Reading a nanobody interface, step by step

The target is a GIY-YIG domain-containing protein from the Asgard archaea, possibly just one domain of it. Its site combines strands, helices and loops, mixing nonpolar and charged side chains.

Target sequence: MYFVYIIETEDGTYYTGMTNDLARRFQEHLSGNSKSAAYLKMHKPEYVVYMTECSTRADAMCLEQQLKKDYNLKMERIGPRRDIREVIDTELSYR

The binder is a 120-residue nanobody that starts as: EVQLVESGGRLVRTGGSLRLSCAASGLTSSVLQTSWFRQAPGKEREVVADITRSGIFRWHADFVKGRFTISRDNAKNTVYLQMNSLKPEDTAVYYCARESVSRGIVTNHWGQGTQVTVSS

Predicted structure:
């Protein structure tokens, strides 16, 4: 299972990503360590504003690229804020 | 092609409960996320709740938090909205929408809607 997501940062910017391990990846982004995305080391993640699940890596990669390239599509997908720590806790408790 | 059918909307009294259903048919292997929207007369459509394909991640709008619960039954390919403690301001047409991705194309599918009327 693959996740495609948009993170809203504390300074009001947006970062698009994908992963097959949501809790690990979001914990990396929150830590700001060398495994975190370079953008999110400089712009602290705060909310998840879009998230969806893809069954294949190919669909996830394609959706991620569309969201990175198409500003209007990206803005259409941005929705209600979910605290990134709550998203992590939810994923970990499902395990 | 995905086809969505909402059902369960009816007239209820304030404080009552309803369960709405969103059944999907057709090609569903690429269906990712399901959302409930509502639209009252003269108002813009607003998102009420959403749920991911696996059902692990669920979200509810603040105006329904604690009253409405989204859920899914994957064996029936159906998403539910349990509506408790209904208020007159919940009166609206409720729509389900499903997001799908195929060959890199993102498509939203909408049902026809089901009317919920809450009397005082």
């Amino acid at each position: 299972m693959y996740f495609v997501y948009i993170i809203e940062t504390e300074d009001g910017t947006y970062y698009t990503g994908m992963t097959n391990d949501l809790a690990r990846r979001f914990q990396e982004h929150l830590s700001g360590n060398s495994k975190s995305a370079a953008y999110l080391k400089m712009h602290k993640p705060e909310y998840v504003v879009y998230m969806t699940e893809c069954s294949t890596r190919a669909d996830a990669m394609c959706l991620e690229q569309q969201l990175k390239k198409d500003y209007n599509l990206k803005m259409e997908r941005i929705g209600p804020r979910r605290d990134i720590r709550e998203v992590i806790d939810t994923e970990l408790s499902y395990r | 092609e995905v086809q969505l059918v909402e059902s369960g909307g009816r007239l209820v009294r304030t404080g009552g409960s309803l369960r709405l259903s969103c059944a999907a048919s057709g090609l569903t292997s690429s269906v990712l996320q399901t959302s409930w929207f509502r639209q009252a007369p003269g108002k813009e459509r607003e998102v009420v709740a959403d749920i991911t394909r696996s059902g692990i991640f669920r979200w509810h709008a603040d105006f329904v938090k604690g009253r409405f619960t989204i859920s899914r039954d994957n064996a029936k390919n159906t998403v539910y909205l349990q509506m408790n403690s209904l208020k007159p301001e919940d009166t609206a047409v409720y729509y389900c929408a499903r997001e799908s991705v195929s060959r890199g194309i993102v498509t939203n599918h909408w049902g026809q809607g089901t009317q919920v009327t809450v009397s005082s």

All structures and all shifts in binding are computed, and none is confirmed by measurement. Numbering is sequential along each chain, not by an antibody scheme. Each step alters the template, the best design so far, and only a variant that outranks it replaces it.

Gain, loss or no difference from changing arginine 58 to alanine and asparagine 108 to aspartate? A large predicted gain, and both changes enter the template. In CDR3, Asp108 turns a hydrogen bond with target Arg77 into a salt bridge, despite the target's nearby Glu76. Position 58 has no stable contact before or after, so charge pairing is the plausible cause, though neither change is tested alone.

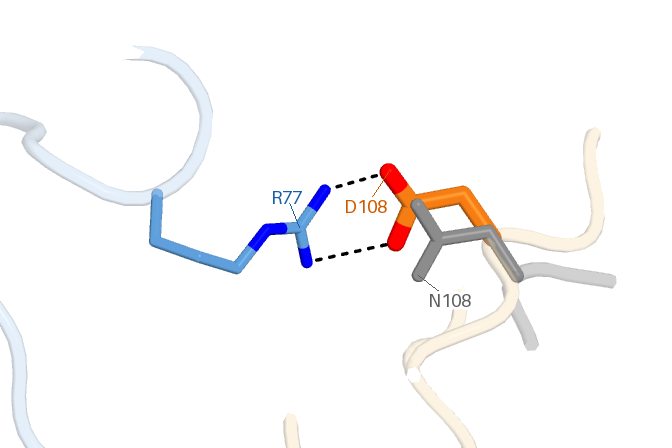
Asparagine 108 to aspartate beside target Arg77, with the old side chain gray, the new one orange and the target blue. Here and below, any dashes link polar atoms that lie close in one sampled model; some don't hold up in repeat predictions, and the text doesn't count them.

What's the likely effect of glutamate 99 to tyrosine with glycine 104 to leucine? Likely a large loss in binding, and the variant cannot be placed reliably. Tyrosine gives up the charge that pairs Glu99 with target Arg77, while leucine may crowd the helix that Gly104 skims.

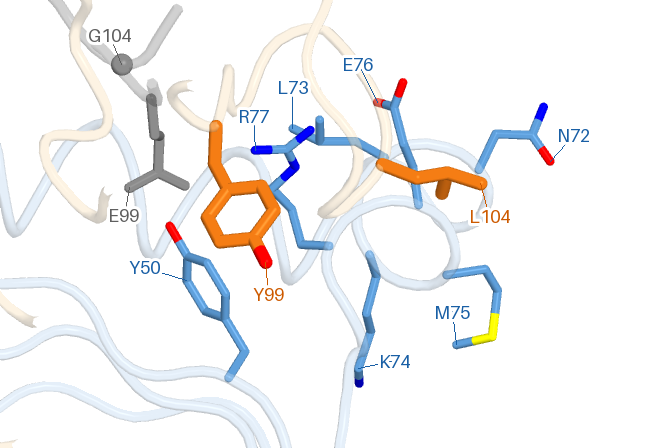
Glutamate 99 to tyrosine and glycine 104 to leucine, overlaid on the template's pose near target Tyr50, Leu73 and Arg77.

Do phenylalanine 57 to tyrosine and glycine 104 to asparagine affect binding? They seem to: predicted binding weakens sharply, with no trustworthy bound arrangement. In CDR2, Phe57 nestles among target Phe3, Leu22, Met51, Val87, Thr90 and Glu91. This largely nonpolar pocket may resist a hydroxyl, but Asn104 could also be responsible.

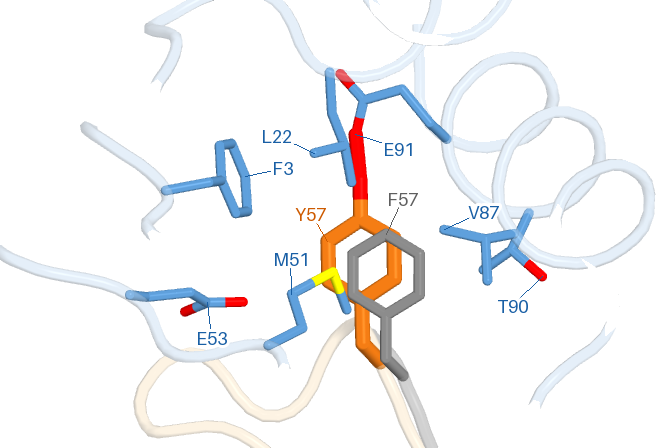
Phenylalanine 57 to tyrosine among target Phe3, Leu22, Met51 and Val87.

Is serine 100 to valine with valine 101 to tyrosine affinity-enhancing, affinity-reducing or neutral? Strongly affinity-enhancing, by prediction, and both join the template. Where Val101 rests on target Leu63, Tyr101 lies against target Asp59 and hydrogen-bonds to it, while binder Val106 picks up Leu63. Val100 has no lasting contact but might help shape CDR3.

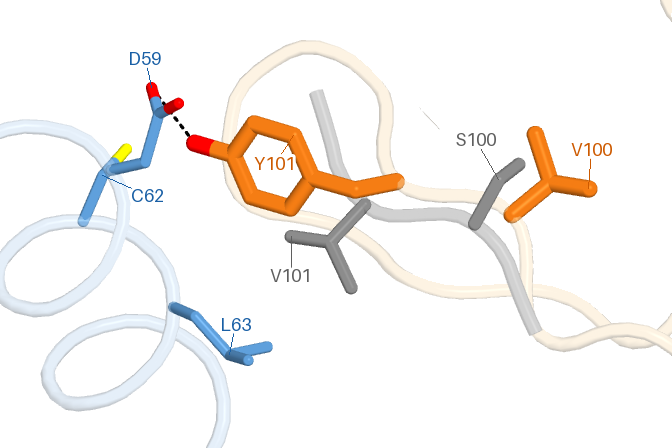
Serine 100 to valine and valine 101 to tyrosine near target Asp59, Cys62 and Leu63.

Do threonine 52 to lysine and valine 106 to leucine undermine the template? Yes, predicted binding falls steeply. Lys52 gives up threonine's hydrogen bond to target Glu53 and, although it reaches the backbone of target Met51, brings positive charge near target Arg82. Leu106 keeps its contact with target Arg77 but loses Leu63.

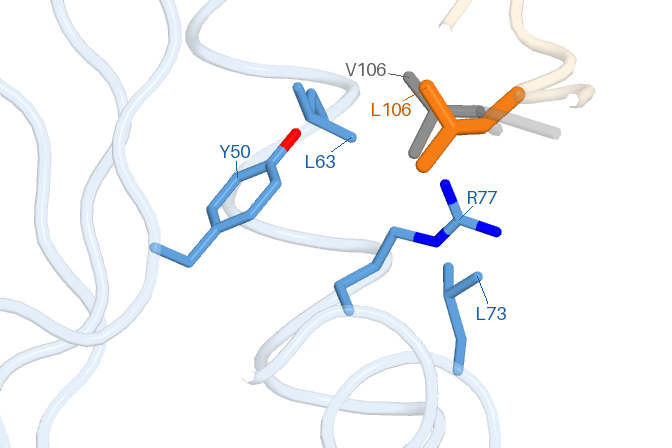
Valine 106 to leucine near target Tyr50, Leu63, Leu73 and Arg77.

Gain, loss or no difference from threonine 52 to isoleucine with phenylalanine 57 to tyrosine? A large computed loss. Tyr57 stays in the pocket and adds a hydrogen bond to target Glu91. Ile52 touches more of the target but cannot bond to its Glu53, suggesting that extra packing may not replace a polar partner.

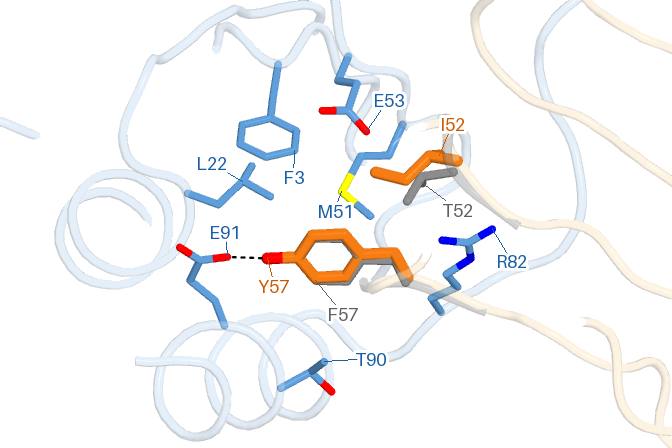
Threonine 52 to isoleucine and phenylalanine 57 to tyrosine near target Phe3, Met51, Glu53 and Glu91.

What's the likely effect of aspartate 50 to tyrosine? Likely a gain in binding, and the template adopts it. A salt bridge with target Arg82 becomes a hydrogen bond. The backbone of binder Ala58 now also bonds to Arg82, and binder Gln33 to the backbone of target Met51. The larger ring may settle this region enough to repay the lost charge.

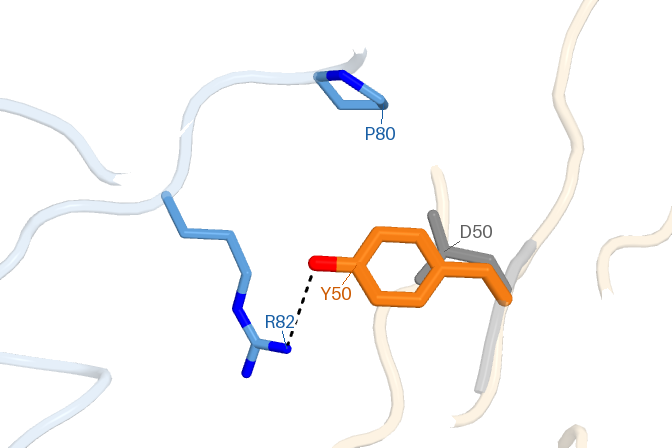
Aspartate 50 to tyrosine beside target Pro80 and Arg82.

Do tyrosine 101 to glutamate and aspartate 108 to glutamine affect binding? They seem to: modelled binding is far weaker. Glu101 sets a negative charge beside target Asp59, and neutral Gln108 only grazes target Arg77, losing the salt bridge. Both changes appear to spoil the match of charges.

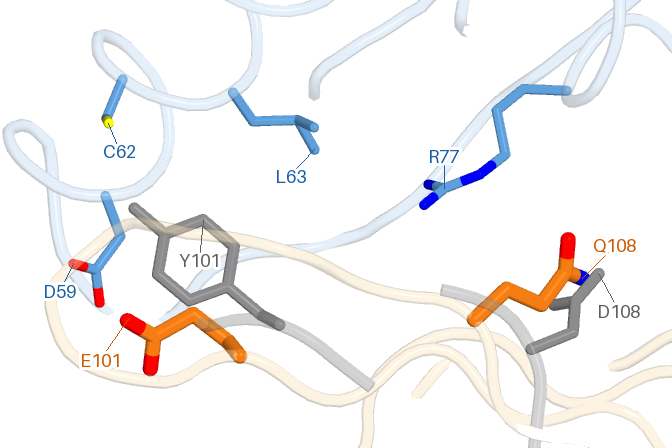
Tyrosine 101 to glutamate and aspartate 108 to glutamine near target Asp59 and Arg77.

How would you classify leucine 32 to tyrosine with arginine 53 to tyrosine? Affinity-reducing, by prediction. Position 32 in CDR1 stays marginal, and position 53 keeps its backbone bond to target Glu53. However, the binder shifts, and its Tyr50 and Tyr101 lose their hydrogen bonds to the target, which may explain the decline.

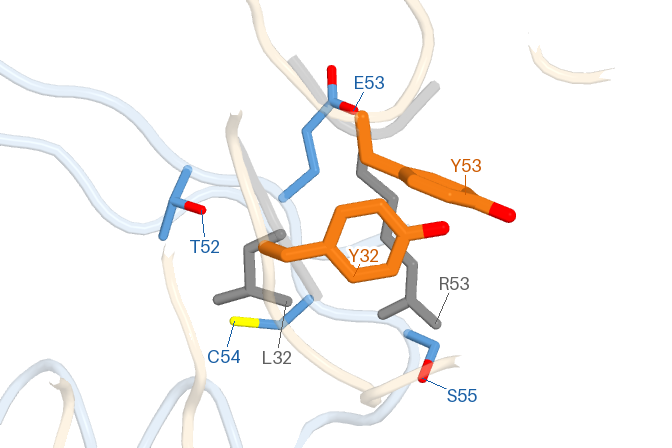
Leucine 32 and arginine 53, each changed to tyrosine, near target Thr52, Glu53 and Cys54.

Do leucine 32 to histidine and phenylalanine 57 to tyrosine undercut the template? Yes, severely in the prediction, which finds no dependable placement. Tyr57 again accompanies a loss, casting suspicion on a hydroxyl in the nonpolar pocket, although it always comes with another change.

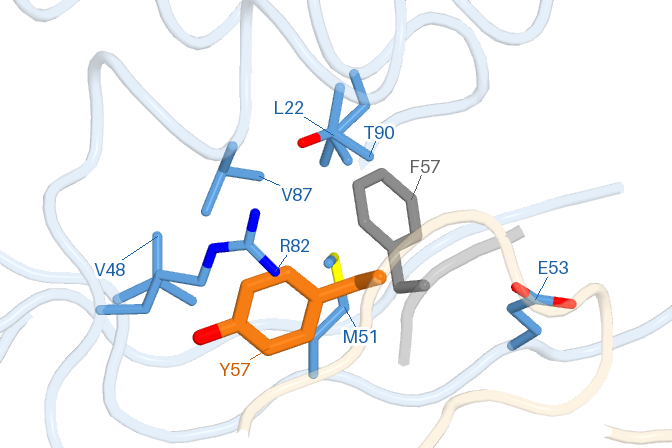
Phenylalanine 57 to tyrosine near target Leu22, Met51, Val87 and Thr90.

Gain, loss or no difference from leucine 32 to isoleucine with alanine 58 to valine? A large predicted loss. Ile32 settles against target Thr52 and Val58 keeps the backbone bond to target Arg82, so the local contacts explain little. The cost may lie with binder Gln33 and Tyr101, which both lose hydrogen bonds.

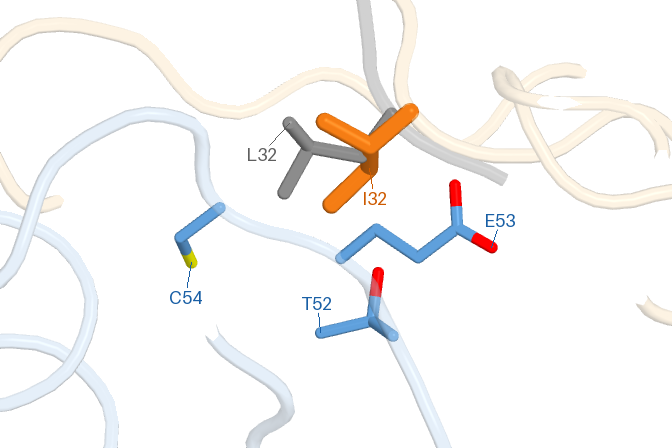
Leucine 32 to isoleucine beside target Thr52, Glu53 and Cys54.

What's the likely effect of isoleucine 56 to tyrosine? Likely a loss in binding. Ile56 leans on target Tyr94, while Tyr56 also reaches target Met1 and Phe3 and hydrogen-bonds to Glu91. But binder Phe57 loses touch with target Phe3 and Leu22, so the new ring seems to gain at its neighbour's expense.

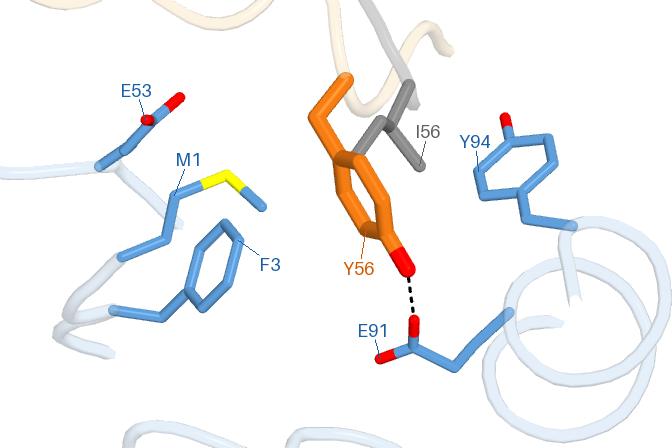
Isoleucine 56 to tyrosine among target Met1, Phe3, Glu91 and Tyr94.

Does threonine 52 to alanine affect binding? It seems to: computed binding weakens greatly. Alanine loses the hydrogen bond and most of the contact with target Glu53. This lone change shows that the binder's Thr52 matters, probably because it offers a hydroxyl on a compact side chain.

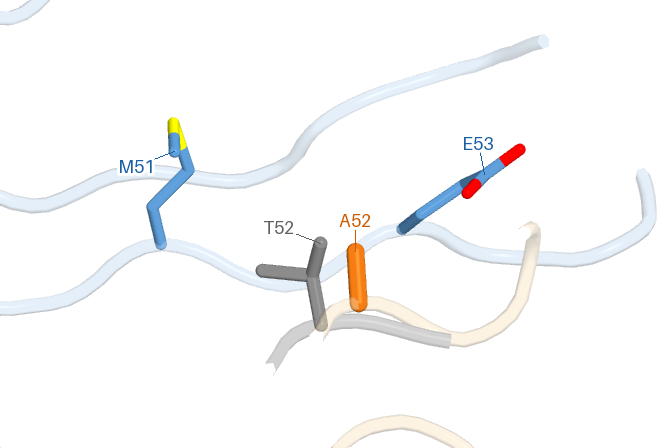
Threonine 52 to alanine beside target Met51 and Glu53.

How would you classify leucine 32 to histidine with isoleucine 56 to phenylalanine? Strongly affinity-reducing, as modelled. His32 bonds to target Thr52, and Phe56 spreads onto target Thr90 and Glu91. Meanwhile binder Gln33 and Tyr101 lose their hydrogen bonds, perhaps outweighing those additions.

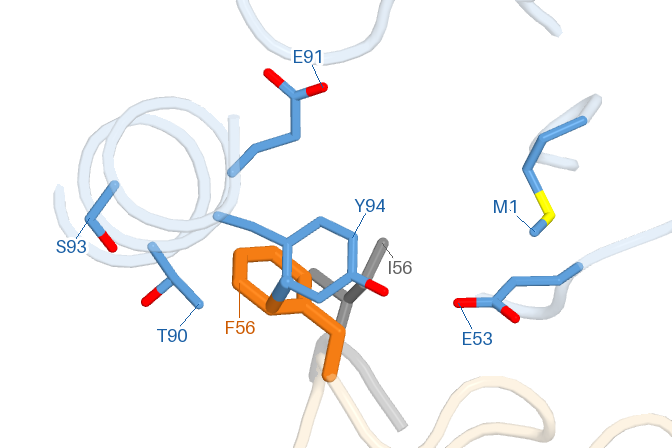
Isoleucine 56 to phenylalanine near target Thr90, Glu91 and Tyr94.

Does serine 54 to tryptophan undermine the template? Yes, predicted binding drops sharply. Trp54 keeps the backbone bond to target Glu53 but loses the one made by serine's hydroxyl. Binder Tyr50 and Ala58 also lose their bonds to target Arg82, suggesting that bulk here disturbs CDR2 more widely.

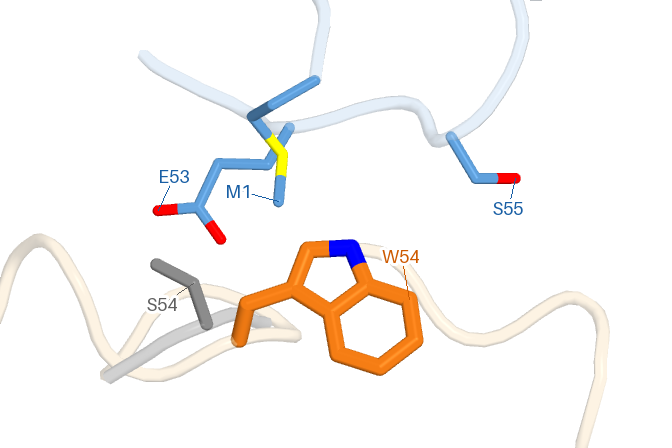
Serine 54 to tryptophan near target Met1, Glu53 and Ser55.

Gain, loss or no difference from serine 54 to asparagine with tryptophan 59 to glutamate? A large modelled loss. Asn54 still bonds to target Glu53, but binder Thr52 lets go of it. Glu59 gains a salt bridge with target Arg82 while surrendering tryptophan's contact with target Pro80. The new charge pair apparently cannot cover these costs.

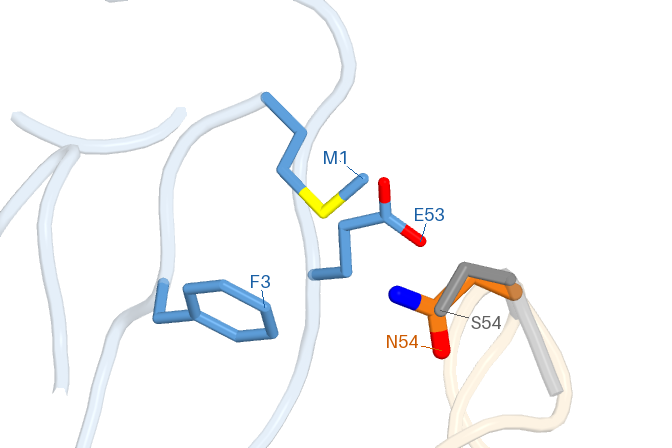
Serine 54 to asparagine near target Met1, Phe3 and Glu53.

What's the likely effect of glutamine 33 to tyrosine with alanine 58 to leucine? Likely a large loss in binding. Tyr33 lies against target Tyr50 and Thr52 but drops glutamine's bond to the target's Met51 backbone. Leu58 retains its own backbone bond, so the trade at position 33 is the more visible suspect.

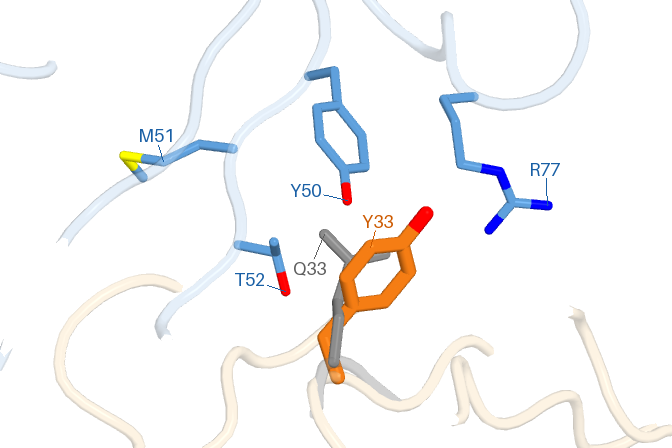
Glutamine 33 to tyrosine near target Tyr50, Met51 and Thr52.

Do tyrosine 50 to glutamate and threonine 52 to glutamate affect binding? They seem to: predicted binding is much weaker, and the model of the complex is uncertain. Glu50 could in principle pair with target Arg82, but Glu52 would face target Glu53, probably replacing a hydrogen bond with repulsion.

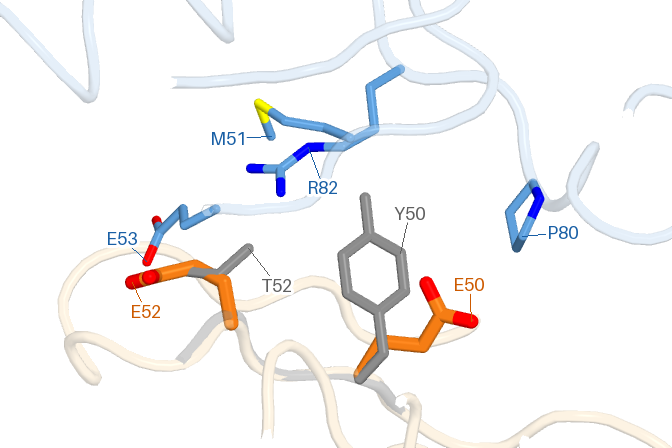
Tyrosine 50 and threonine 52, each changed to glutamate, overlaid on the template's pose near target Glu53 and Arg82.

How would you classify leucine 32 to aspartate with threonine 52 to isoleucine? Strongly affinity-reducing, by computation. Asp32 only brushes the target, and Ile52 leaves target Glu53 for Phe3. Binder Ser30 gains hydrogen bonds, yet the result matches every other replacement of the binder's Thr52.

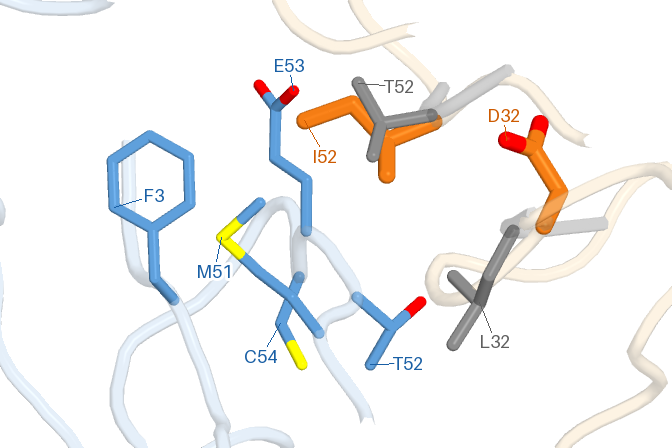
Leucine 32 to aspartate and threonine 52 to isoleucine near target Phe3, Thr52 and Glu53.

The best design of the series is therefore the template carrying Tyr50, Ala58, Val100, Tyr101 and Asp108. It is predicted to bind far better than the start, and its interface is modelled with confidence.

Its sequence is: EVQLVESGGRLVRTGGSLRLSCAASGLTSSVLQTSWFRQAPGKEREVVAYITRSGIFAWHADFVKGRFTISRDNAKNTVYLQMNSLKPEDTAVYYCAREVYSRGIVTDHWGQGTQVTVSS

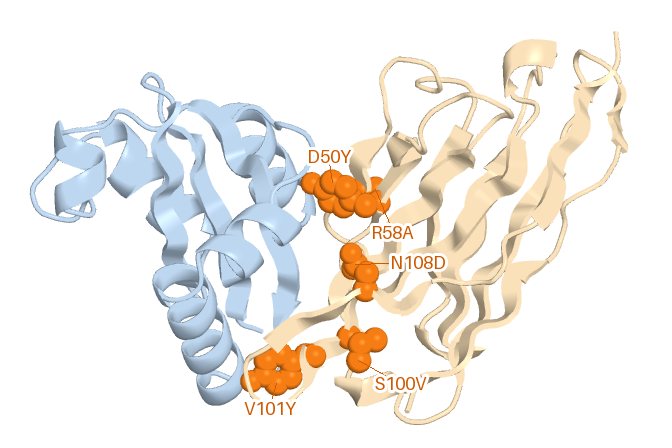
The whole final complex, with the target pale blue, the binder pale orange and side chains that differ from the start as orange spheres.

So what does this target want? In the binder's CDR2, the predictions favor small hydroxyl-bearing residues, Thr52 and Ser54, against target Glu53. They favor Phe57 in the nonpolar pocket, flanked by an aliphatic Ile56, with binder Tyr50 and Trp59 meeting the target's Arg82 loop. In CDR1, they favor Gln33 bonding to the backbone of target Met51. In CDR3, they favor acidic Glu99 and Asp108 around target Arg77, and Tyr101 facing target Asp59. Only binder positions 50, 52, 54 and 56 are tested alone, so the other preferences are less certain.

The predictions disfavor like charges facing each other, large rings at binder positions 54 and 56, and new contacts that come at the price of the hydrogen bonds to target Glu53, Met51 and Asp59.